Mutating a minibinder against a ferritin/Dps domain protein

Target sequence: MTTKQKTQAQSSSSIKSFPVPPPLATVTDLTPEEVKHVTDVINPLIADAFALYTKTKNFHWHLEGSHFRDYHLLFDEHAAALLASIDTMAERVRRIGGTTIRSIGHISQLQTIQDNNADLVDPAEMVRQLLQDNTHMAQMLRAAGMICEDNHDYATSNELEVLLDETERRKWFLYEIVQGQDNAN

Starting binder, 89 residues: MRSSIREELEEAAERILELLKNGPTAKELAEALEESKDGGRYYLAKLYSAAEQGLERLRFVVKKILEIFGLLSEEMVEEVMEAVLEALR

Modelled complex:
């Protein structure tokens, strides 16, 4: 039993006699504490996925140079994967009875991916920043997955493993481009 | 030879947390992270990840985490930066 239990428990006991159940009261085998722990790590991860999606689209829109087509198409593919990952994670939070990101303001409060609002970013620097951000995302997906396992949310951990592989694929493509930039320069 | 990635992350998180507890004001973050339990484990792993990526990245992430916990100040940023870098030395 945790010391943080200050509100009504929604433990494994049956739903109490009440004419109307509380809004968004999704039934789960997880304890309220386990739901909170999973939710507390997945929601910041969703916020970072939104921020990275937006940064990746920004770079996709504001590209120029001799690698334009290659990077334009690559960043769009990466952004699409990031966007798809958000719904996967958000729906896991809902399926276990948690609540998730509600607004752009909520994203901004939780994100730790750094925005880039500069007028112009060199394409080589775009790739380096995306590599750094995807590397961070991969590490946080590992950490969140371990926490989900420790809270017996194996289904969420399994989904995060799929997203981790997708993130490592994005890292791989970006890394090999960086290697080519170093050799050319 | 390296330990597993889980062991490495957990050991780094424990060292970071220990050093934060020794700071005169950084201990407030340590208390907040402990109170958050697994949310705190996540943010400790985030500090570890940011530190591996460089000082600029670490500073940005430290500031964001302190904002998230309502503890942001320049003194706190510097204490947390110092603790994280010492933990990973």
């Amino acid at each position: 039993m945790t010391t943080k239990q200050k509100t009504q428990a929604q433990s494994s006991s049956s739903i109490k006699s009440f004419p109307v159940p509380p809004p968004l009261a999704t039934v789960t085998d997880l304890t309220p504490e386990e739901v909170k722990h999973v939710t507390d790590v997945i929601n910041p991860l969703i916020a970072d996925a939104f921020a990275l999606y937006t940064k990746t689209k920004n770079f996709h829109w504001h590209l120029e140079g001799s690698h334009f087509r290659d990077y334009h198409l690559l960043f769009d593919e990466h952004a699409a994967a990031l966007l798809a990952s958000i719904d996967t994670m958000a729906e896991r939070v809902r399926r276990i009875g948690g609540t998730t990101i509600r607004s752009i303001g909520h994203i901004s409060q939780l994100q730790t991916i750094q925005d880039n609002n500069a007028d112009l970013v060199d394409p080589a620097e775009m790739v380096r920043q995306l590599l750094q951000d995807n590397t961070h995302m991969a590490q946080m997906l590992r950490a969140a997955g371990m926490i989900c396992e420790d809270n017996h949310d194996y289904a969420t951990s399994n989904e995060l493993e799929v997203l981790l592989d997708e993130t490592e694929r994005r890292k791989w493509f970006l890394y090999e481009i960086v290697q080519g930039q170093d050799n050319a320069n | 030879m390296r330990s597993s990635i889980r062991e490495e992350l957990e050991e780094a998180a424990e060292r970071i947390l220990e050093l934060l507890k020794n700071g005169p004001t950084a201990k407030e973050l340590a208390e907040a992270l402990e109170e958050s339990k697994d949310g705190g484990r996540y943010y400790l792993a985030k500090l570890y990840s940011a530190a591996e990526q460089g000082l600029e990245r670490l500073r940005f992430v430290v500031k964001k985490i302190l904002e998230i916990f309502g503890l942001l100040s320049e003194e706190m940023v510097e204490e947390v930066m110092e603790a994280v870098l010492e933990a990973l030395r």

The site is mostly helical. On the target, V41, P44, M140, A143, A144, M146 and I147 form a nonpolar surface, bordered by polar residues including H37, D48, Q132, D133, H136, Q139 and D150. A loop carrying T112 and Q114 lies to one side. The binder meets this site mainly with helices 3 and 4, with some help from helix 1.

Nothing here has been measured, and all structures and effects on binding are computed predictions. Each step mutates one binder residue in the incumbent, meaning the best design so far, and is compared with that design.

Step 1. R57T replaces a helix 4 arginine that forms a salt bridge with target D133. Predicted binding is essentially unchanged, and the starting design remains the incumbent. The threonine gives up the salt bridge and hydrogen bonds to target Q132. Either the new bond compensates, or the charge pair contributes little to begin with.

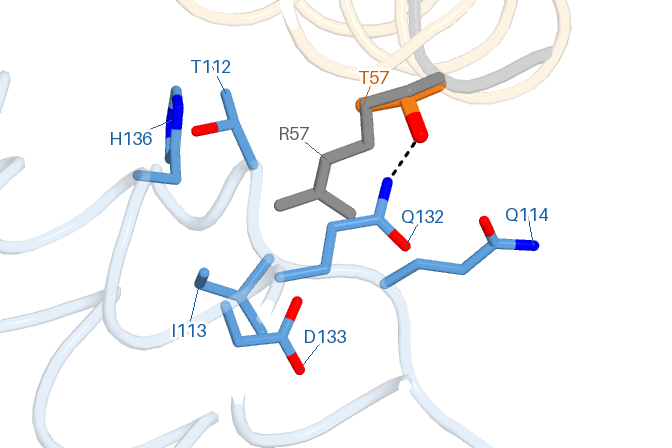
R57T near target Q132 and D133, with the old side chain in gray, the new one in orange and target residues in blue. Here and below, any dashes link polar atoms that lie close in one sampled model; the text goes by what most predictions agree on, which may be fewer bonds.

Step 2. Y43V changes a helix 3 tyrosine that only grazes target P44 and L110. The predicted effect is negative, so the mutation is dropped. Valine makes no lasting contact with the target. Although binder Y42 gains contact with target I147, binder K46 loses target H136 and binder I68 loses target L110. The tyrosine may help position its neighbours, or the β-branched valine may suit the helix poorly.

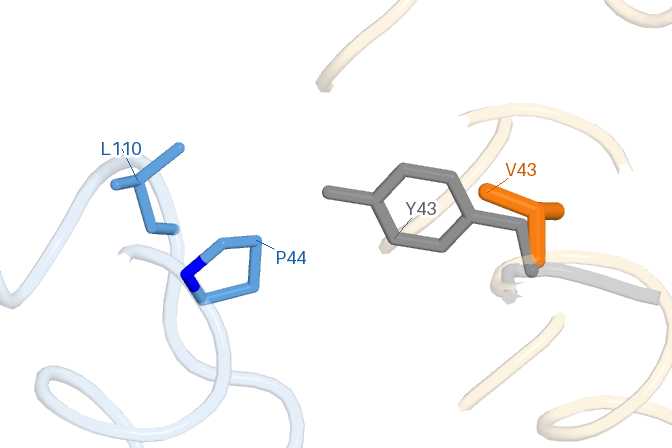
Y43V with target P44 and L110.

Step 3. D38Q alters a helix 3 aspartate that hydrogen bonds to target H37 and N151 and rests against H37 and I147. Predicted affinity stays about level, and the incumbent stands. Glutamine still lies against H37 and I147 but makes neither hydrogen bond, and binder K37 slips off target H37. Those bonds seem dispensable, perhaps because water can satisfy the same groups.

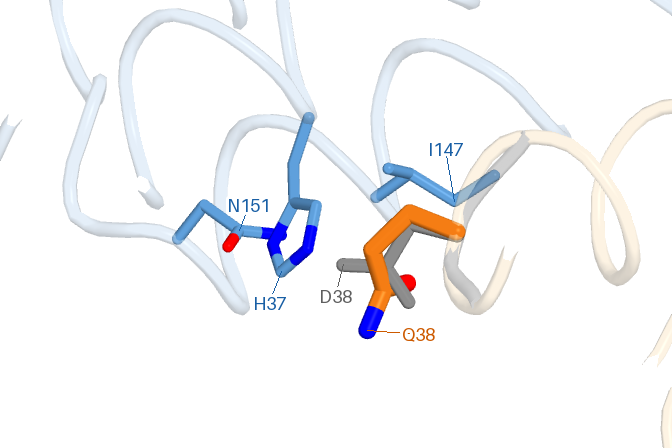
D38Q beside target H37, I147 and N151.

Step 4. G39W puts tryptophan in place of a helix 3 glycine that is in marginal contact with target D40 and V41. Predicted affinity decreases, and the glycine is kept. The ring leans on D40, but contacts disappear elsewhere: binder L9 with target M146, binder K37 with target H37, and binder Y42 with target A144. The added bulk probably nudges the binder out of its seat.

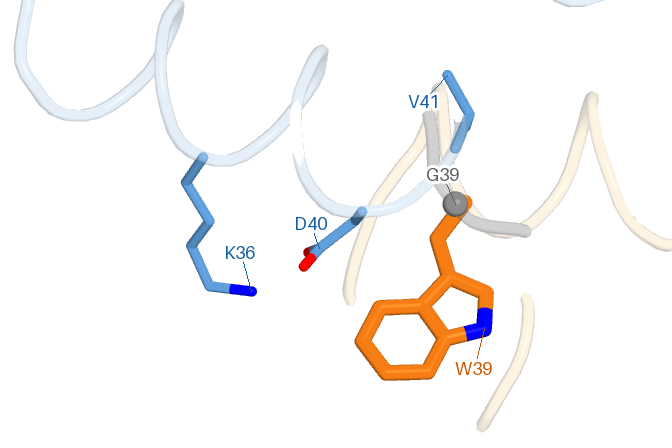
G39W with target K36, D40 and V41.

Step 5. F60H swaps a helix 4 phenylalanine that lies against T112 and Q114 in the target loop. Predicted binding is improved, and this variant becomes the incumbent. Histidine keeps the Q114 contact and hydrogen bonds to the backbone of T112, while binder K37 loses contact with target H37. A polar ring likely suits this loop because it offers a flat face and can also satisfy a backbone group, which phenylalanine cannot.

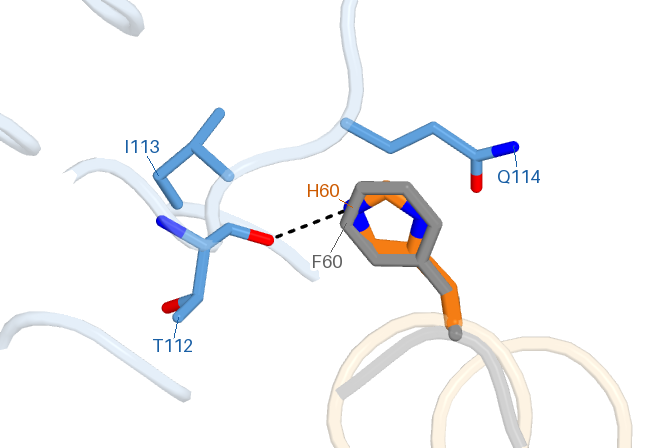
F60H against target T112, I113 and Q114.

Step 6. R57Y returns to the helix 4 arginine. In the current incumbent it pairs with target D133, touches and hydrogen bonds to Q132, and sits near the like charge of target K55. The mutation is expected to enhance affinity, and the incumbent is now F60H+R57Y. Tyrosine lies against Q132 and H136 and hydrogen bonds to D133. Binder Q53 trades its packing against Q132 for a hydrogen bond involving the backbone. Relief of repulsion from K55 may help, but threonine also removed the charge, with no gain in the starting design. The likelier explanation is a ring that adds packing while still reaching D133.

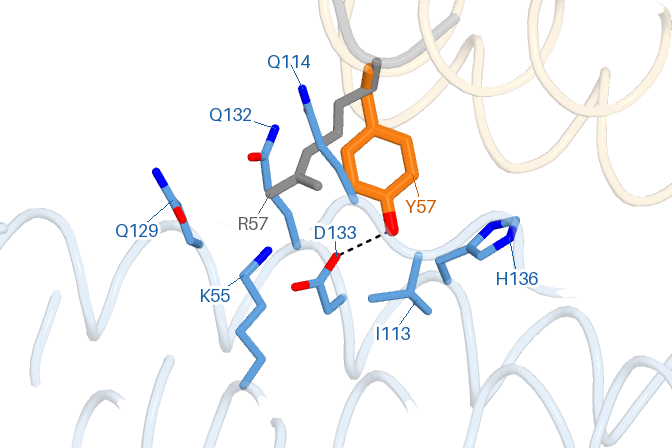
R57Y among target K55, Q132, D133 and H136.

Step 7. Q53L mutates that helix 3 glutamine, which touches target T135 and has the backbone hydrogen bond with Q132. The predicted effect is neutral, so the incumbent does not change. Leucine retains the bond and spreads its contact across Q132, T135 and H136. Covering these polar residues with an aliphatic side chain apparently earns little.

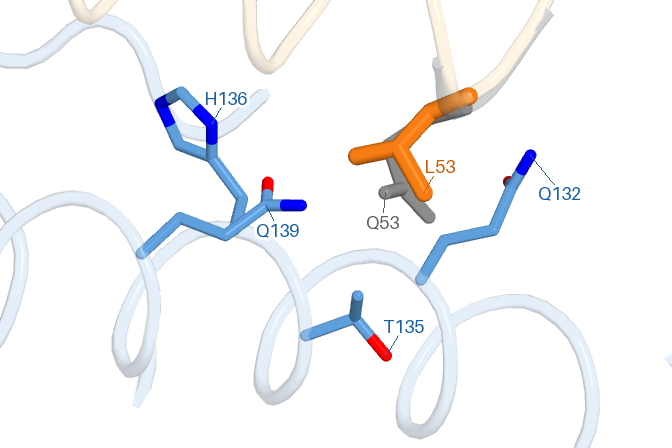
Q53L with target Q132, T135, H136 and Q139.

Step 8. E52R reverses the charge of a helix 3 glutamate that hydrogen bonds to target Q139. Predicted binding is much the same, and the glutamate stays. Arginine loses the bond and only brushes Q139. Since that partner is uncharged, tolerance of either sign is plausible, and the bond itself appears to matter little.

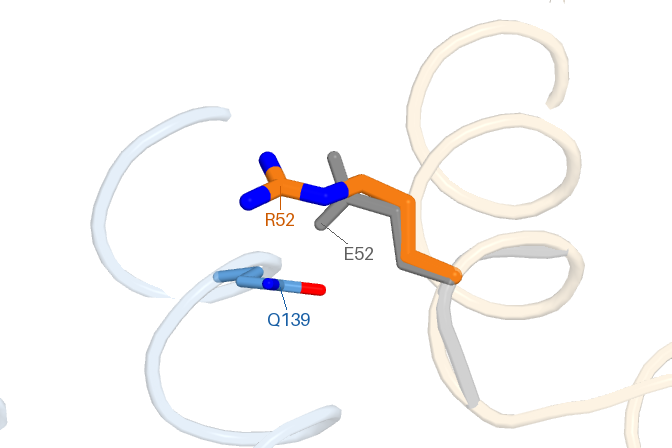
E52R next to target Q139.

Step 9. Y42R replaces the helix 3 tyrosine that nestles among target V41, P44, M140 and A144. Predicted affinity decreases sharply, and the mutation is discarded. Arginine touches V41 and D40 and hydrogen bonds to the D40 backbone, but abandons P44, M140 and A144. Binder K46 also loses its bond to target H136, and binder I68 loses target L110. The ring probably anchors the binder on this nonpolar patch, where a charged group is costly to bury.

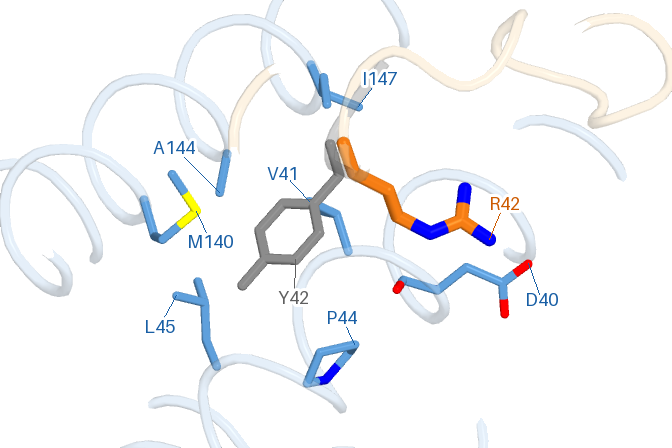
Y42R with target D40, V41, P44, M140 and A144.

Step 10. D38S shortens the aspartate that bonds to target H37 and N151 and touches I147. Predicted affinity again holds roughly steady, leaving the incumbent in place. Serine keeps only a packing contact with H37. With both a longer and a shorter neutral residue tolerated, this position seems to need neither its charge nor its hydrogen bonds.

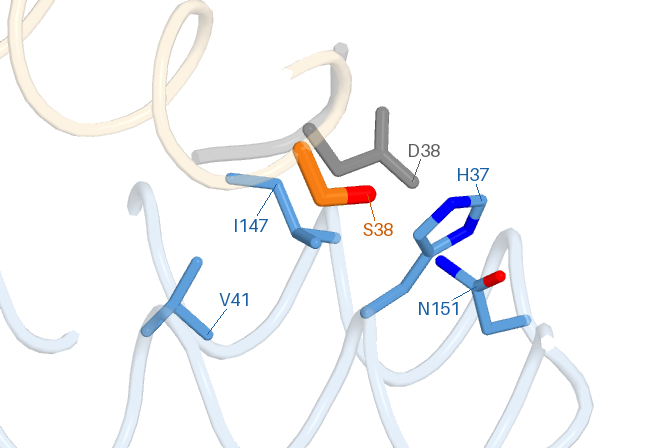
D38S near target H37, V41, I147 and N151.

Step 11. A50K introduces lysine at a helix 3 alanine that lightly touches target H136. The predicted effect is strongly negative, and the alanine is retained. The variant has no reliably predicted binding position, so there are no new contacts to interpret. One possibility is that the space facing H136 cannot hold a long, charged side chain.

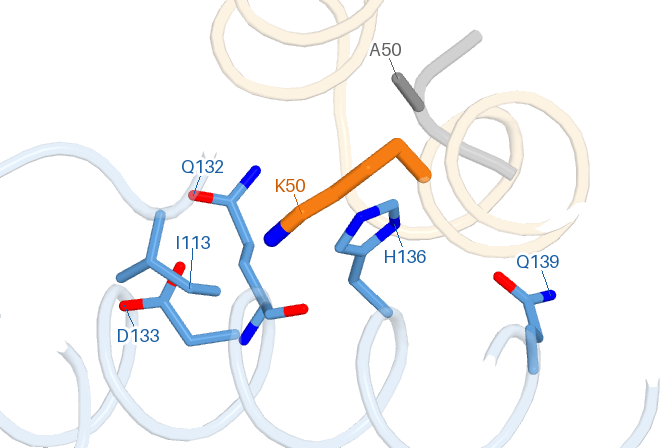
A50K, laid onto the incumbent's pose, with target Q132, D133, H136 and Q139.

Step 12. I68L exchanges a helix 4 isoleucine, which rests on target L110, for its isomer. Predicted binding is about unchanged, and the mutation is not carried forward. Leucine only skims target Q109 and L110. Binder V61 gains contact with target T112, while binder K46 loses its bond to target H136. These shifts may offset one another, and the exact shape at position 68 does not look critical.

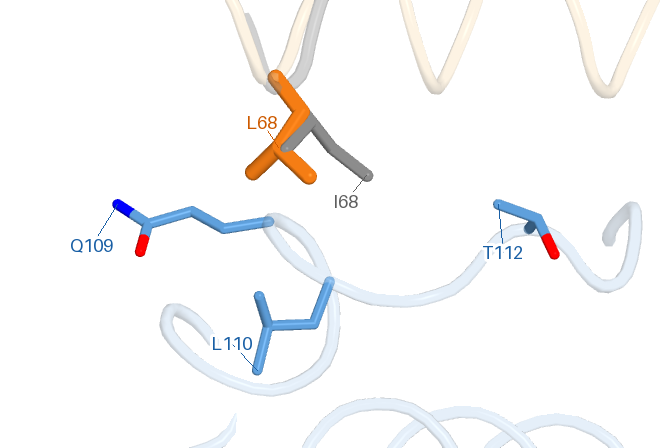
I68L beside target Q109, L110 and T112.

Step 13. A45V enlarges a helix 3 alanine that just reaches target M140 and A143. There is no clear change in predicted affinity, so the incumbent stays. Valine makes fuller contact with both residues, but the bond from binder K46 to target H136 is lost. There seems to be room for a little more bulk, with no net benefit from filling it this way.

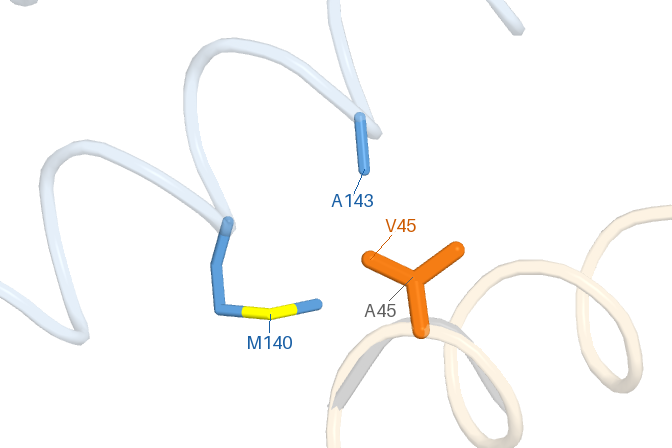
A45V facing target M140 and A143.

Step 14. K46H replaces a helix 3 lysine that forms a salt bridge with target D48, hydrogen bonds to T112 and H136, and lies along T112, H136 and M140. This mutation is expected to reduce affinity and is set aside. Histidine preserves the packing and the H136 bond but loses the D48 salt bridge and the T112 bond. Lysine's reach and positive charge are therefore the likely assets, particularly as steps 12 and 13 lose the H136 bond with no net cost.

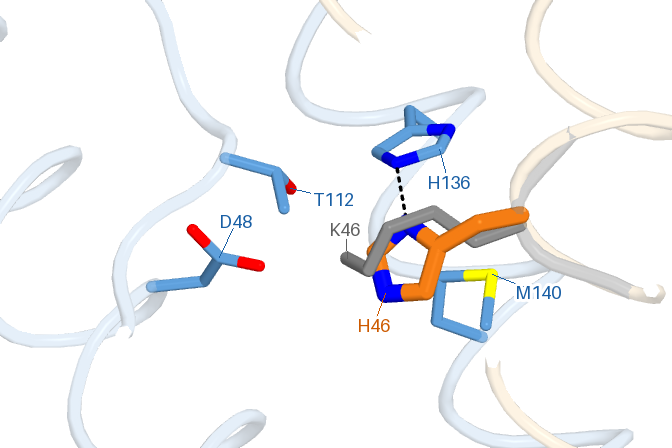
K46H with target D48, T112, H136 and M140.

Step 15. E28K reverses a charge on helix 2, at a residue with no persistent target contact. The predicted effect is negligible, and the incumbent is kept. Lysine does not engage the target either, which fits a position outside the interface.

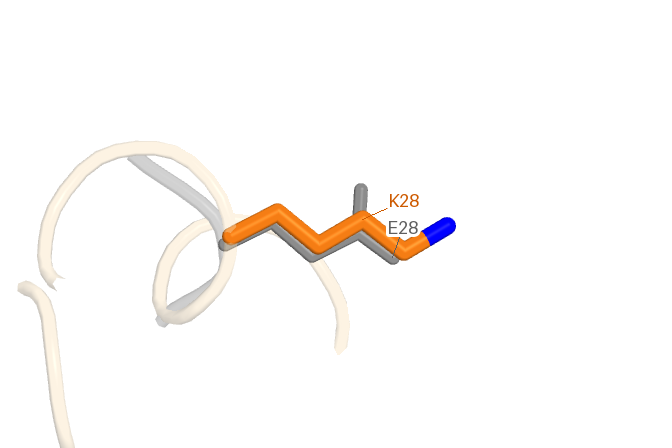
E28K, with no target residue close enough to be drawn.

The best design is F60H+R57Y. Its predicted binding is improved over the start, and its interface is modelled with confidence.

Final sequence: MRSSIREELEEAAERILELLKNGPTAKELAEALEESKDGGRYYLAKLYSAAEQGLEYLRHVVKKILEIFGLLSEEMVEEVMEAVLEALR

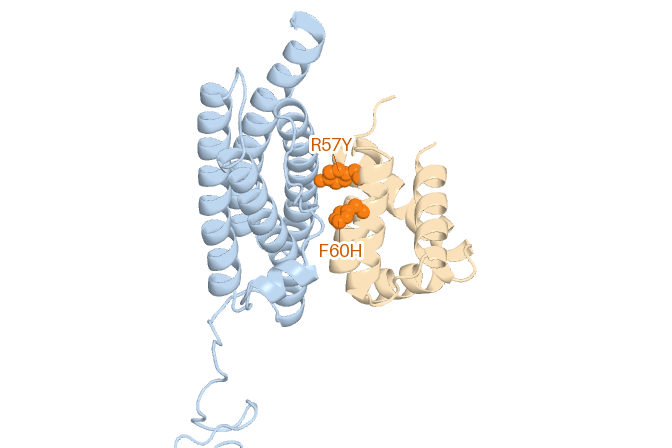
The final complex, with the target in pale blue, the binder in pale orange and the mutated side chains as orange spheres.

For this target, the predictions favor an aromatic anchor at binder position 42, on the V41, P44, M140 and A144 patch, and a long, positive side chain at 46 that reaches target D48 and T112. On helix 4 they favor rings that can also hydrogen bond: tyrosine at 57, against target Q132, D133 and H136, and histidine at 60, against the T112 loop. The helix 1 contacts and the salt bridges from binder R6 and R41 to target D150 persist, but their importance is untested.

Binder positions 28, 38, 45, 52, 53 and 68 tolerate the substitutions tried, without predicted gain. The changes to avoid are bulk at G39, trimming Y43 to valine, shortening and neutralizing K46, and above all a long, charged residue at Y42 or A50. Even a residue with little direct target contact can matter to predicted binding, as G39, Y43 and A50 all suggest.